# Fitting a minibinder to Tneu_1679

The target, DNA-binding protein Tneu_1679 from Pyrobaculum neutrophilum: MAEGGYEDRELEELRRKKLEELQKKAELERQAQIAAAQRRIALKKILTPAALARLDNIRVVRPELAEALEQQLIALASSGRVRVPIDEDTLKEILEAVYSQSKREYRFRL

The starting 79-residue minibinder: SSVDEAVRLAEKYLRLEDPEKLISVLKSVRLKLLNFVQNRVDVSPELLEKYKGYVMAMIIVKVVRRRARAEGGGEEEDD

Predicted starting complex, target first:
């Protein structure tokens, strides 16, 4: 009985710590989901539906590029630095310029 | 370092909302970072991400402004 009481106390403390860890993890995930939803709402105001669809396709193939585009588009639009909405053809030109810029940088290394 | 100076200037001009100066500073940051990579100087991941962000912002502003001018049909900057 005394030994069972000692182990029960340790087991209860471990269970409590695990529950707190799971609750913190769930809260972080919920906050991440809210932030992602807020970013999506902002993007819908910044991009035409066709441009948003192209960004979604880019996110599947090159997620780092899509995230970089999202961050800069939101920052520039919220500061009034770019005129919105941005259509699909404009987004395509941005992507072409990103590719062309990388290619020029590679050539200058030589 | 000269790279830290270039990043600090870019951060300053991002707040000034002058797109011509922003573009000029971002070009300088890009050139300095390319030079460091060519000379095998280690660049922190944080600095590299700031560089990528500034280059992306430069490209977006240039393309959007160019298309807005073409769409407007007017080049009222001269009379």
């Amino acid at each position: 009985m005394a030994e069972g009481g000692y182990e029960d106390r340790e087991l209860e403390e471990l269970r409590r710590k695990k529950l707190e860890e799971l609750q913190k993890k769930a809260e972080l995930e919920r906050q991440a989901q809210i932030a992602a939803a807020q970013r999506r709402i902002a993007l819908k105001k910044i991009l035409t539906p066709a441009a948003l669809a192209r960004l979604d396709n880019i996110r599947v193939v090159r997620p780092e590029l899509a995230e970089a585009l999202e961050q800069q588009l939101i920052a520039l639009a919220s500061s009034g630095r770019v005129r919105v909405p941005i259509d699909e053809d404009t987004l395509k030109e941005i992507l072409e310029a990103v590719y062309s810029q990388s290619k020029r940088e590679y050539r200058f290394r030589l | 370092s000269s790279v830290d100076e270039a990043v600090r200037l870019a951060e300053k001009y991002l707040r000034l909302e002058d797109p011509e100066k922003l573009i000029s500073v971002l070009k300088s940051v890009r050139l300095k970072l390319l030079n460091f990579v060519q000379n095998r100087v280690d660049v922190s991941p944080e600095l590299l991400e700031k560089y990528k962000g500034y280059v992306m912002a430069m490209i977006i502003v240039k393309v959007v402004r160019r298309r807005a001018r073409a769409e407007g049909g007017g080049e009222e900057e001269d009379d």

The target's largely helical site combines nonpolar Leu69, Leu73, Leu76, Ile94 and Val98 with polar Gln72, Thr90, Glu93 and Gln101, plus a loop bearing Arg81, Val82 and Ile86. All structures and changes in binding here are computed, and none has been checked by experiment.

Each trial alters the current lead, initially the starting design. Residues are the binder's unless called the target's.

## Helix 4 and its surroundings

Ala57 rests on target Leu76, while Leu33 and Arg65 have no lasting contacts. What do Leu33Asn, Ala57Gly and Arg65His do?

Predicted binding hardly changes, so the current lead stays. Gly57 only grazes target Gln72 and Leu76, while His65 hydrogen-bonds to the backbone of target Arg81. Gains and losses may cancel.

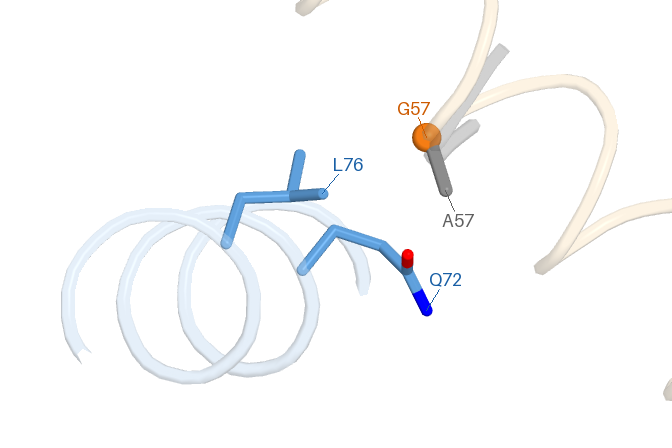
Ala57Gly, with the old residue gray, the new orange, and target Gln72 and Leu76 blue. Throughout, dashed lines are the polar contacts of just the one model drawn; the text follows the consensus of the predictions, so the two can differ.

Ser24, Phe36 and Leu48 lack steady target partners. How do Ser24Ala, Phe36Asp and Leu48Lys fare?

The modelled interaction is about as strong, and the swaps are dropped. Lys48 brushes target Arg109 and Leu110, and Glu17 gains hydrogen bonds to target Ser79 and Arg81, without evident benefit.

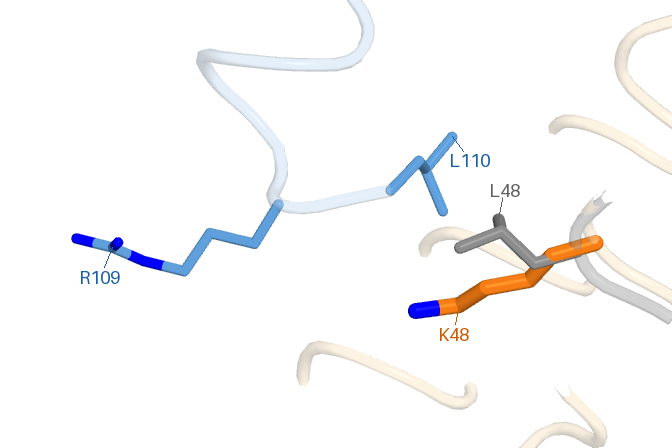
Leu48Lys near target Arg109 and Leu110, with the old binder overlaid on the new pose.

Gly53 grazes target Gln72, Ile59 lies against target Ile94, Ala97, Val98 and Gln101, and Val63 meets target Glu93 and Ile94. What follows from Gly53Gln, Ile59Phe and Val63Phe?

The design is predicted to bind far worse, and no reliable complex emerges. The larger side chains may crowd the interface, though none can be blamed individually.

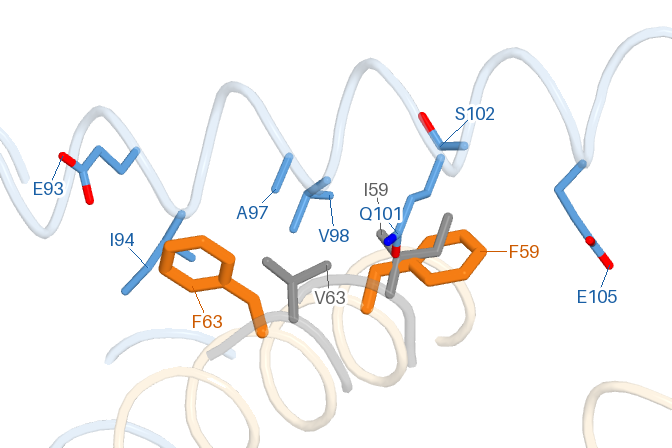
Ile59Phe and Val63Phe, overlaid near target Glu93, Ile94, Ala97 and Val98.

Glu17 skims target Arg81, Gly53 skims target Gln72, and Val63 sits on target Glu93 and Ile94. What about Glu17Gly, Gly53Pro and Val63Ile?

The modelled interface deteriorates. Ile63 keeps valine's partners, but Ile59 loses target Ile94 and Arg67 stops packing against target Glu93. Proline may distort helix 4.

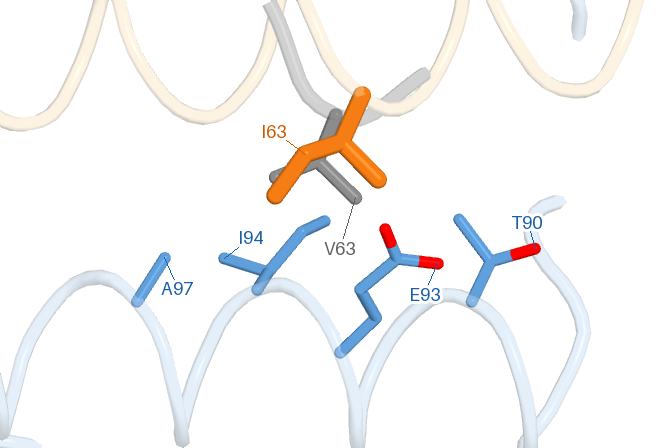
Val63Ile beside target Thr90, Glu93, Ile94 and Ala97.

Met56 touches target Leu69, Gln72 and Val98, Met58 has no regular partner, and Val63 touches target Glu93 and Ile94. How do Met56Gln, Met58Gln and Val63Lys perform?

This is expected to be a much weaker binder, with no dependable placement. Polar side chains at 56 and 63 probably cover the nonpolar patch poorly.

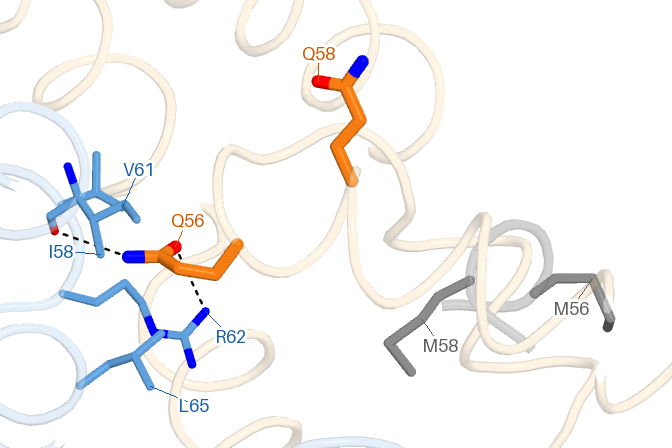
Met56Gln and Met58Gln, overlaid near target Ile58, Val61, Arg62 and Leu65.

Ile60 nestles among target Gln72, Leu73, Leu76 and Ile94, while Arg66 and Arg67 form salt bridges with target Glu93. What comes of Ile60Val, Arg66Glu and Arg67Glu?

The modelled interaction gets far weaker, and the binder's position is uncertain. The glutamates likely repel target Glu93, and valine may underfill isoleucine's space.

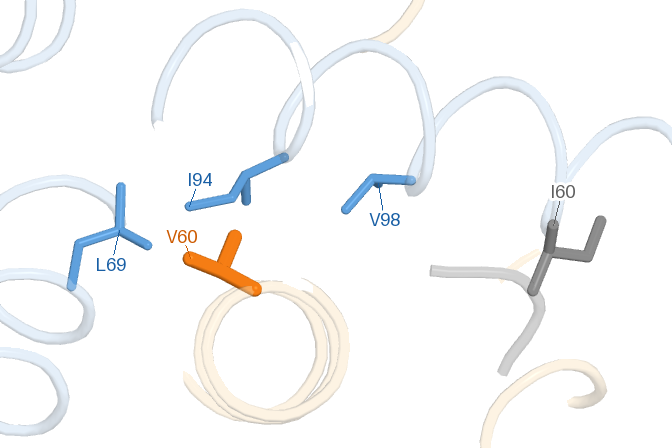
Ile60Val, overlaid near target Leu69, Ile94 and Val98.

## Beside the target's loop

Pro19 brushes target Arg81, Met58 has no steady contact, and Val64 leans on target Val82 and Ile86. What is the effect of Pro19Arg, Met58Asn and Val64Leu?

The modelled interface deteriorates sharply, leaving no trustworthy arrangement. Arg19 might repel target Arg81, Asn58 might destabilize its helix, or leucine might fit this loop badly.

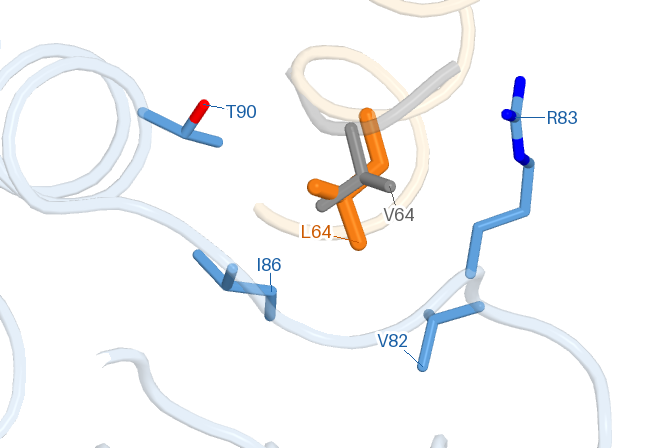
Val64Leu with target Val82, Arg83, Ile86 and Thr90.

Besides its salt bridge, Arg67 touches target Asp89 and hydrogen-bonds to target Thr90. Ala68 skims target Arg83, and Leu47 has no partner. How do Leu47Ser, Arg67Lys and Ala68Glu compare?

The variant is predicted to bind worse. Glu68 meets target Arg83, and Lys67 keeps the salt bridge but loses the hydrogen bond, suggesting that arginine offers more than charge.

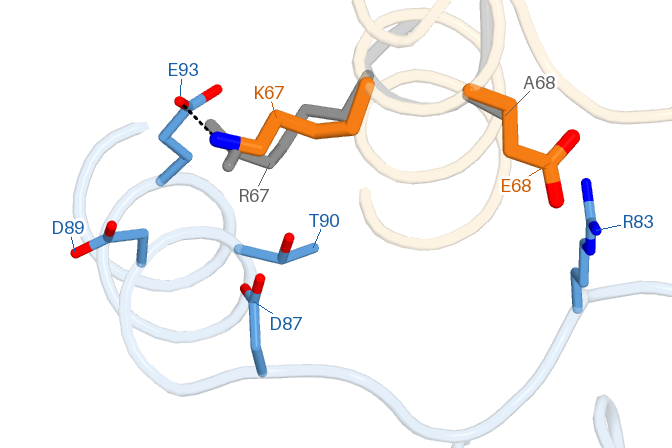
Arg67Lys and Ala68Glu near target Arg83, Asp89, Thr90 and Glu93.

## Helices 3 and 4 along the target's helices

Leu33 and Leu48 make no lasting contacts, and Ala57 rests on target Leu76. What do Leu33Asn, Leu48Lys and Ala57Gly bring?

The modelled interface improves, and this becomes the current lead. Asn33 and Lys48 remain unengaged and Gly57 touches lightly, but Leu31 and Asn35 gain hydrogen bonds with target Gln101. Helix 3 may settle differently. Each swap has appeared in a neutral trial, so the combination seems to matter.

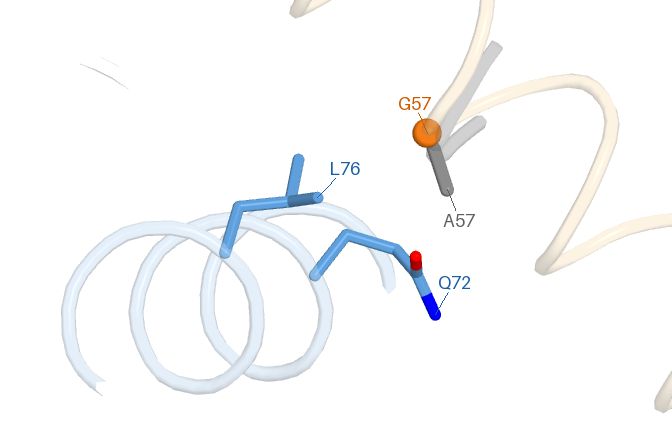
Ala57Gly facing target Gln72 and Leu76.

Ile60 now contacts target Leu69, Leu73, Leu76 and Ile94, Arg67 holds target Asp89, Thr90 and Glu93, and Phe36 has no partner. What happens with Phe36Asp, Ile60Val and Arg67Glu?

The result is expected to be a far weaker binder. Val60 retains only target Ile94, and Glu67 puts negative charge beside target Glu93. Lost packing and repulsion are plausible causes.

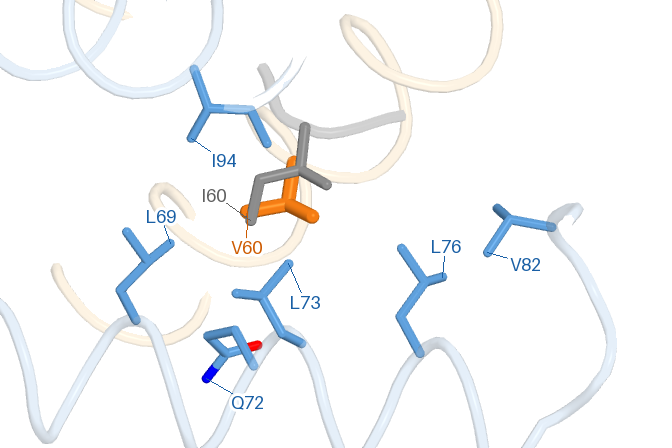
Ile60Val among target Leu69, Leu73, Leu76 and Ile94.

Leu31's backbone hydrogen-bonds to target Gln101, which Leu34 also touches, and Lys32 grazes target Arg104. How do Leu31Phe, Lys32Gln and Leu34Lys turn out?

The modelled interaction gets much weaker. Phe31 and Gln32 find no stable partners, Lys34 just reaches target Arg109, and Asn35 loses its packing and backbone bond at target Gln101. Replacing the leucines may unseat helix 3.

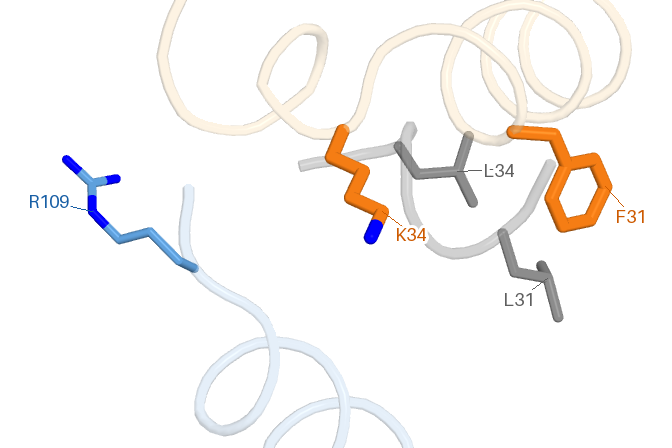
Leu31Phe and Leu34Lys, overlaid near target Arg109.

Arg65 lightly touches target Arg81. What does Arg65His do alone?

Predicted binding is essentially unchanged, and the swap is not kept. His65 has no persistent contact, which suggests this position contributes little.

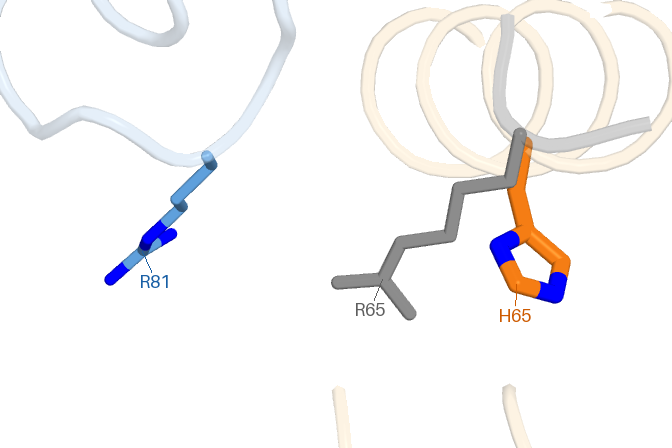
Arg65His near target Arg81.

Leu31 and Asn35 hydrogen-bond with target Gln101, and Val63 sits on target Glu93 and Ile94. Where do Leu31Gln, Asn35Gln and Val63His leave the design?

It is predicted to bind worse. Gln31 only skims target Gln101, Gln35 hydrogen-bonds to target Arg104 instead, and His63 meets target Ile94 and Ala97. Ile59 loses target Ala97 and Gln101, perhaps displaced by the bulkier histidine.

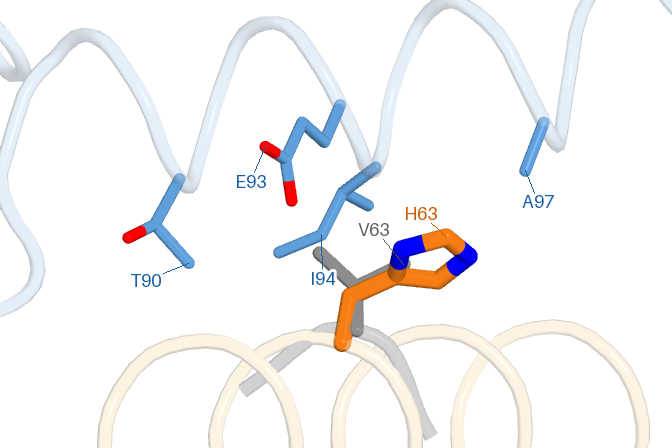
Val63His against target Thr90, Glu93, Ile94 and Ala97.

## The rim and center of the interface

Leu16, Ser24 and Phe36 have no consistent target contacts. What results from Leu16Lys, Ser24Ala and Phe36Asp?

The modelled interaction gets slightly stronger, making this the current lead. Asp36 brushes target Gln101 and Arg104, although backbone hydrogen bonds linking Leu31 and Asn35 with target Gln101 disappear. Attraction to that arginine may help, but the contacts give no clear explanation.

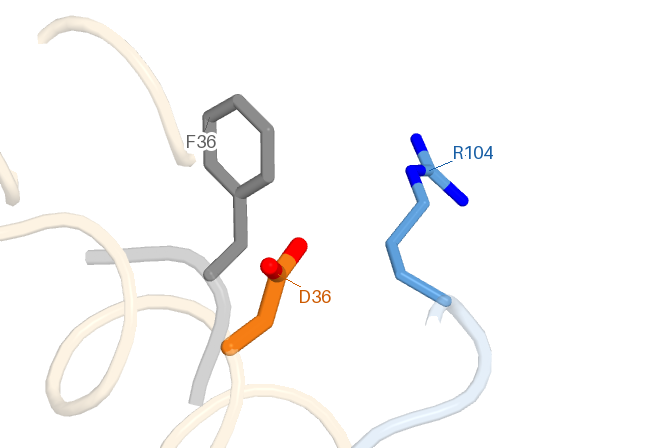
Phe36Asp, overlaid near target Arg104.

Ile60 lies among the target's leucines, Val63 on target Glu93 and Ile94, and Val64 on target Ile86. How do Ile60Phe, Val63Lys and Val64Glu fare?

The design is predicted to bind far worse and cannot be placed reliably. A bulky ring and new charges probably suit this mostly nonpolar surface poorly.

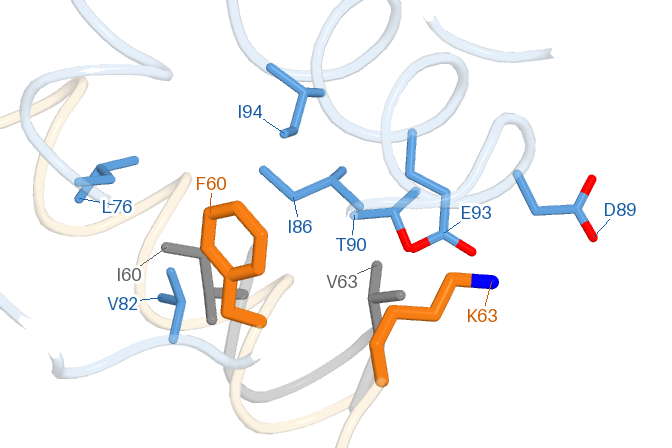
Ile60Phe and Val63Lys, overlaid near target Leu76, Ile86, Glu93 and Ile94.

Asn35 skims the target around Gln101, Val63 meets target Glu93 and Ile94, and Val64 meets target Ile86. What about Asn35Glu, Val63Lys and Val64Leu?

Expected binding is about the same, and the current lead stays. The binder sits differently: Glu35 forms a salt bridge with target Arg81, Lys63 touches target Gln72, and Leu64 touches target Ala68. The new arrangement may compensate, so this does not show that the original one tolerates these swaps.

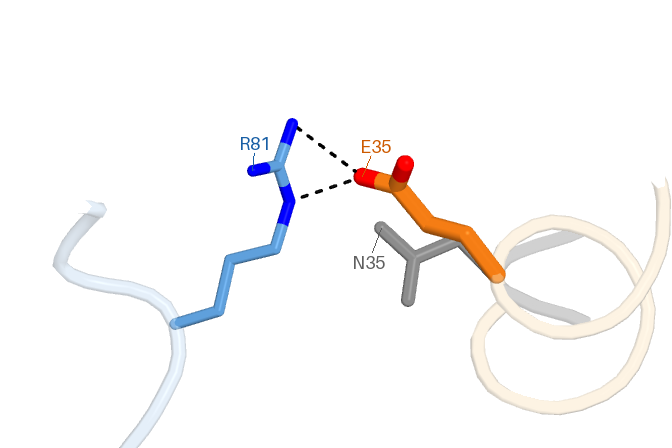
Asn35Glu, overlaid near target Arg81.

Tyr51, initially hydrogen-bonded to target Glu105, now has no steady partner. What does Tyr51Phe do?

This is expected to be a stronger binder and becomes the current lead. Phe51 also lacks a steady partner, so contacts do not explain the gain. Removing the hydroxyl might improve packing within the binder.

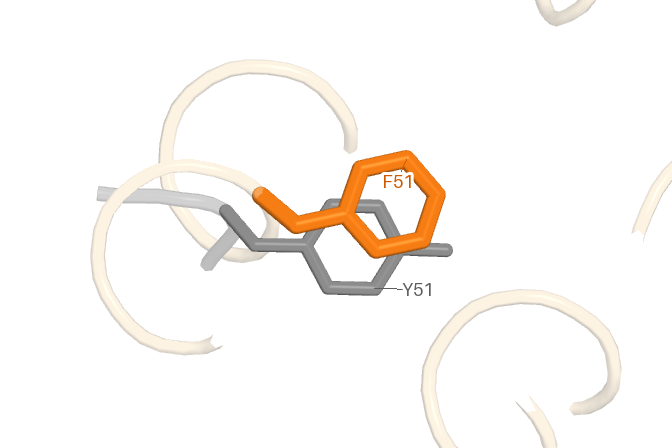
Tyr51Phe, with no target residue close enough to draw.

## The whole interface

The best design overall: SSVDEAVRLAEKYLRKEDPEKLIAVLKSVRLKNLNDVQNRVDVSPELKEKFKGYVMGMIIVKVVRRRARAEGGGEEEDD

It carries Leu16Lys, Ser24Ala, Leu33Asn, Phe36Asp, Leu48Lys, Tyr51Phe and Ala57Gly. It is predicted to bind far better than the start, with a confidently modelled interface.

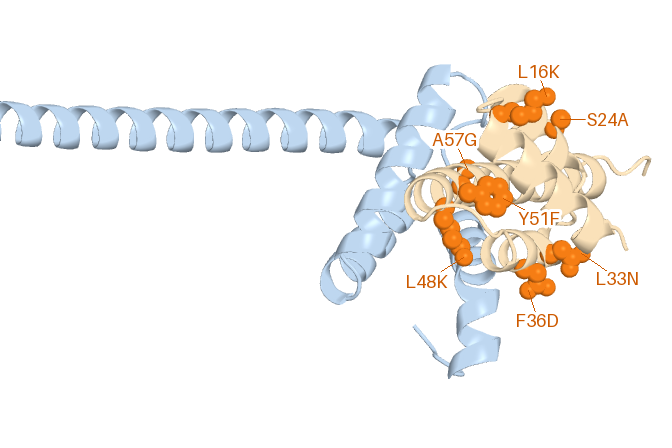
The final complex, with the target pale blue, the binder pale orange, and changed side chains as orange spheres.

The predictions favor a nonpolar face on helix 4: Met56 against target Leu69, Ile59 against target Ala97 and Val98, Ile60 among the target's leucines, and valines at 61, 63 and 64 against target Leu76, Ile94 and Ile86, respectively. Alongside, they favor arginines at 66 and 67 for target Glu93, with Arg67 also hydrogen-bonding to target Thr90. On helix 3, the small amides Asn35 and Asn39 supply hydrogen bonds along the target from Ala97 to Gln101.

The predicted gains come from swaps around this core that leave its residues intact. Judging from grouped swaps, the models disfavor bulky or polar replacements on the nonpolar face, a shorter side chain at 60, acids facing target Glu93, proline within helix 4, and loss of Leu31 or Leu34.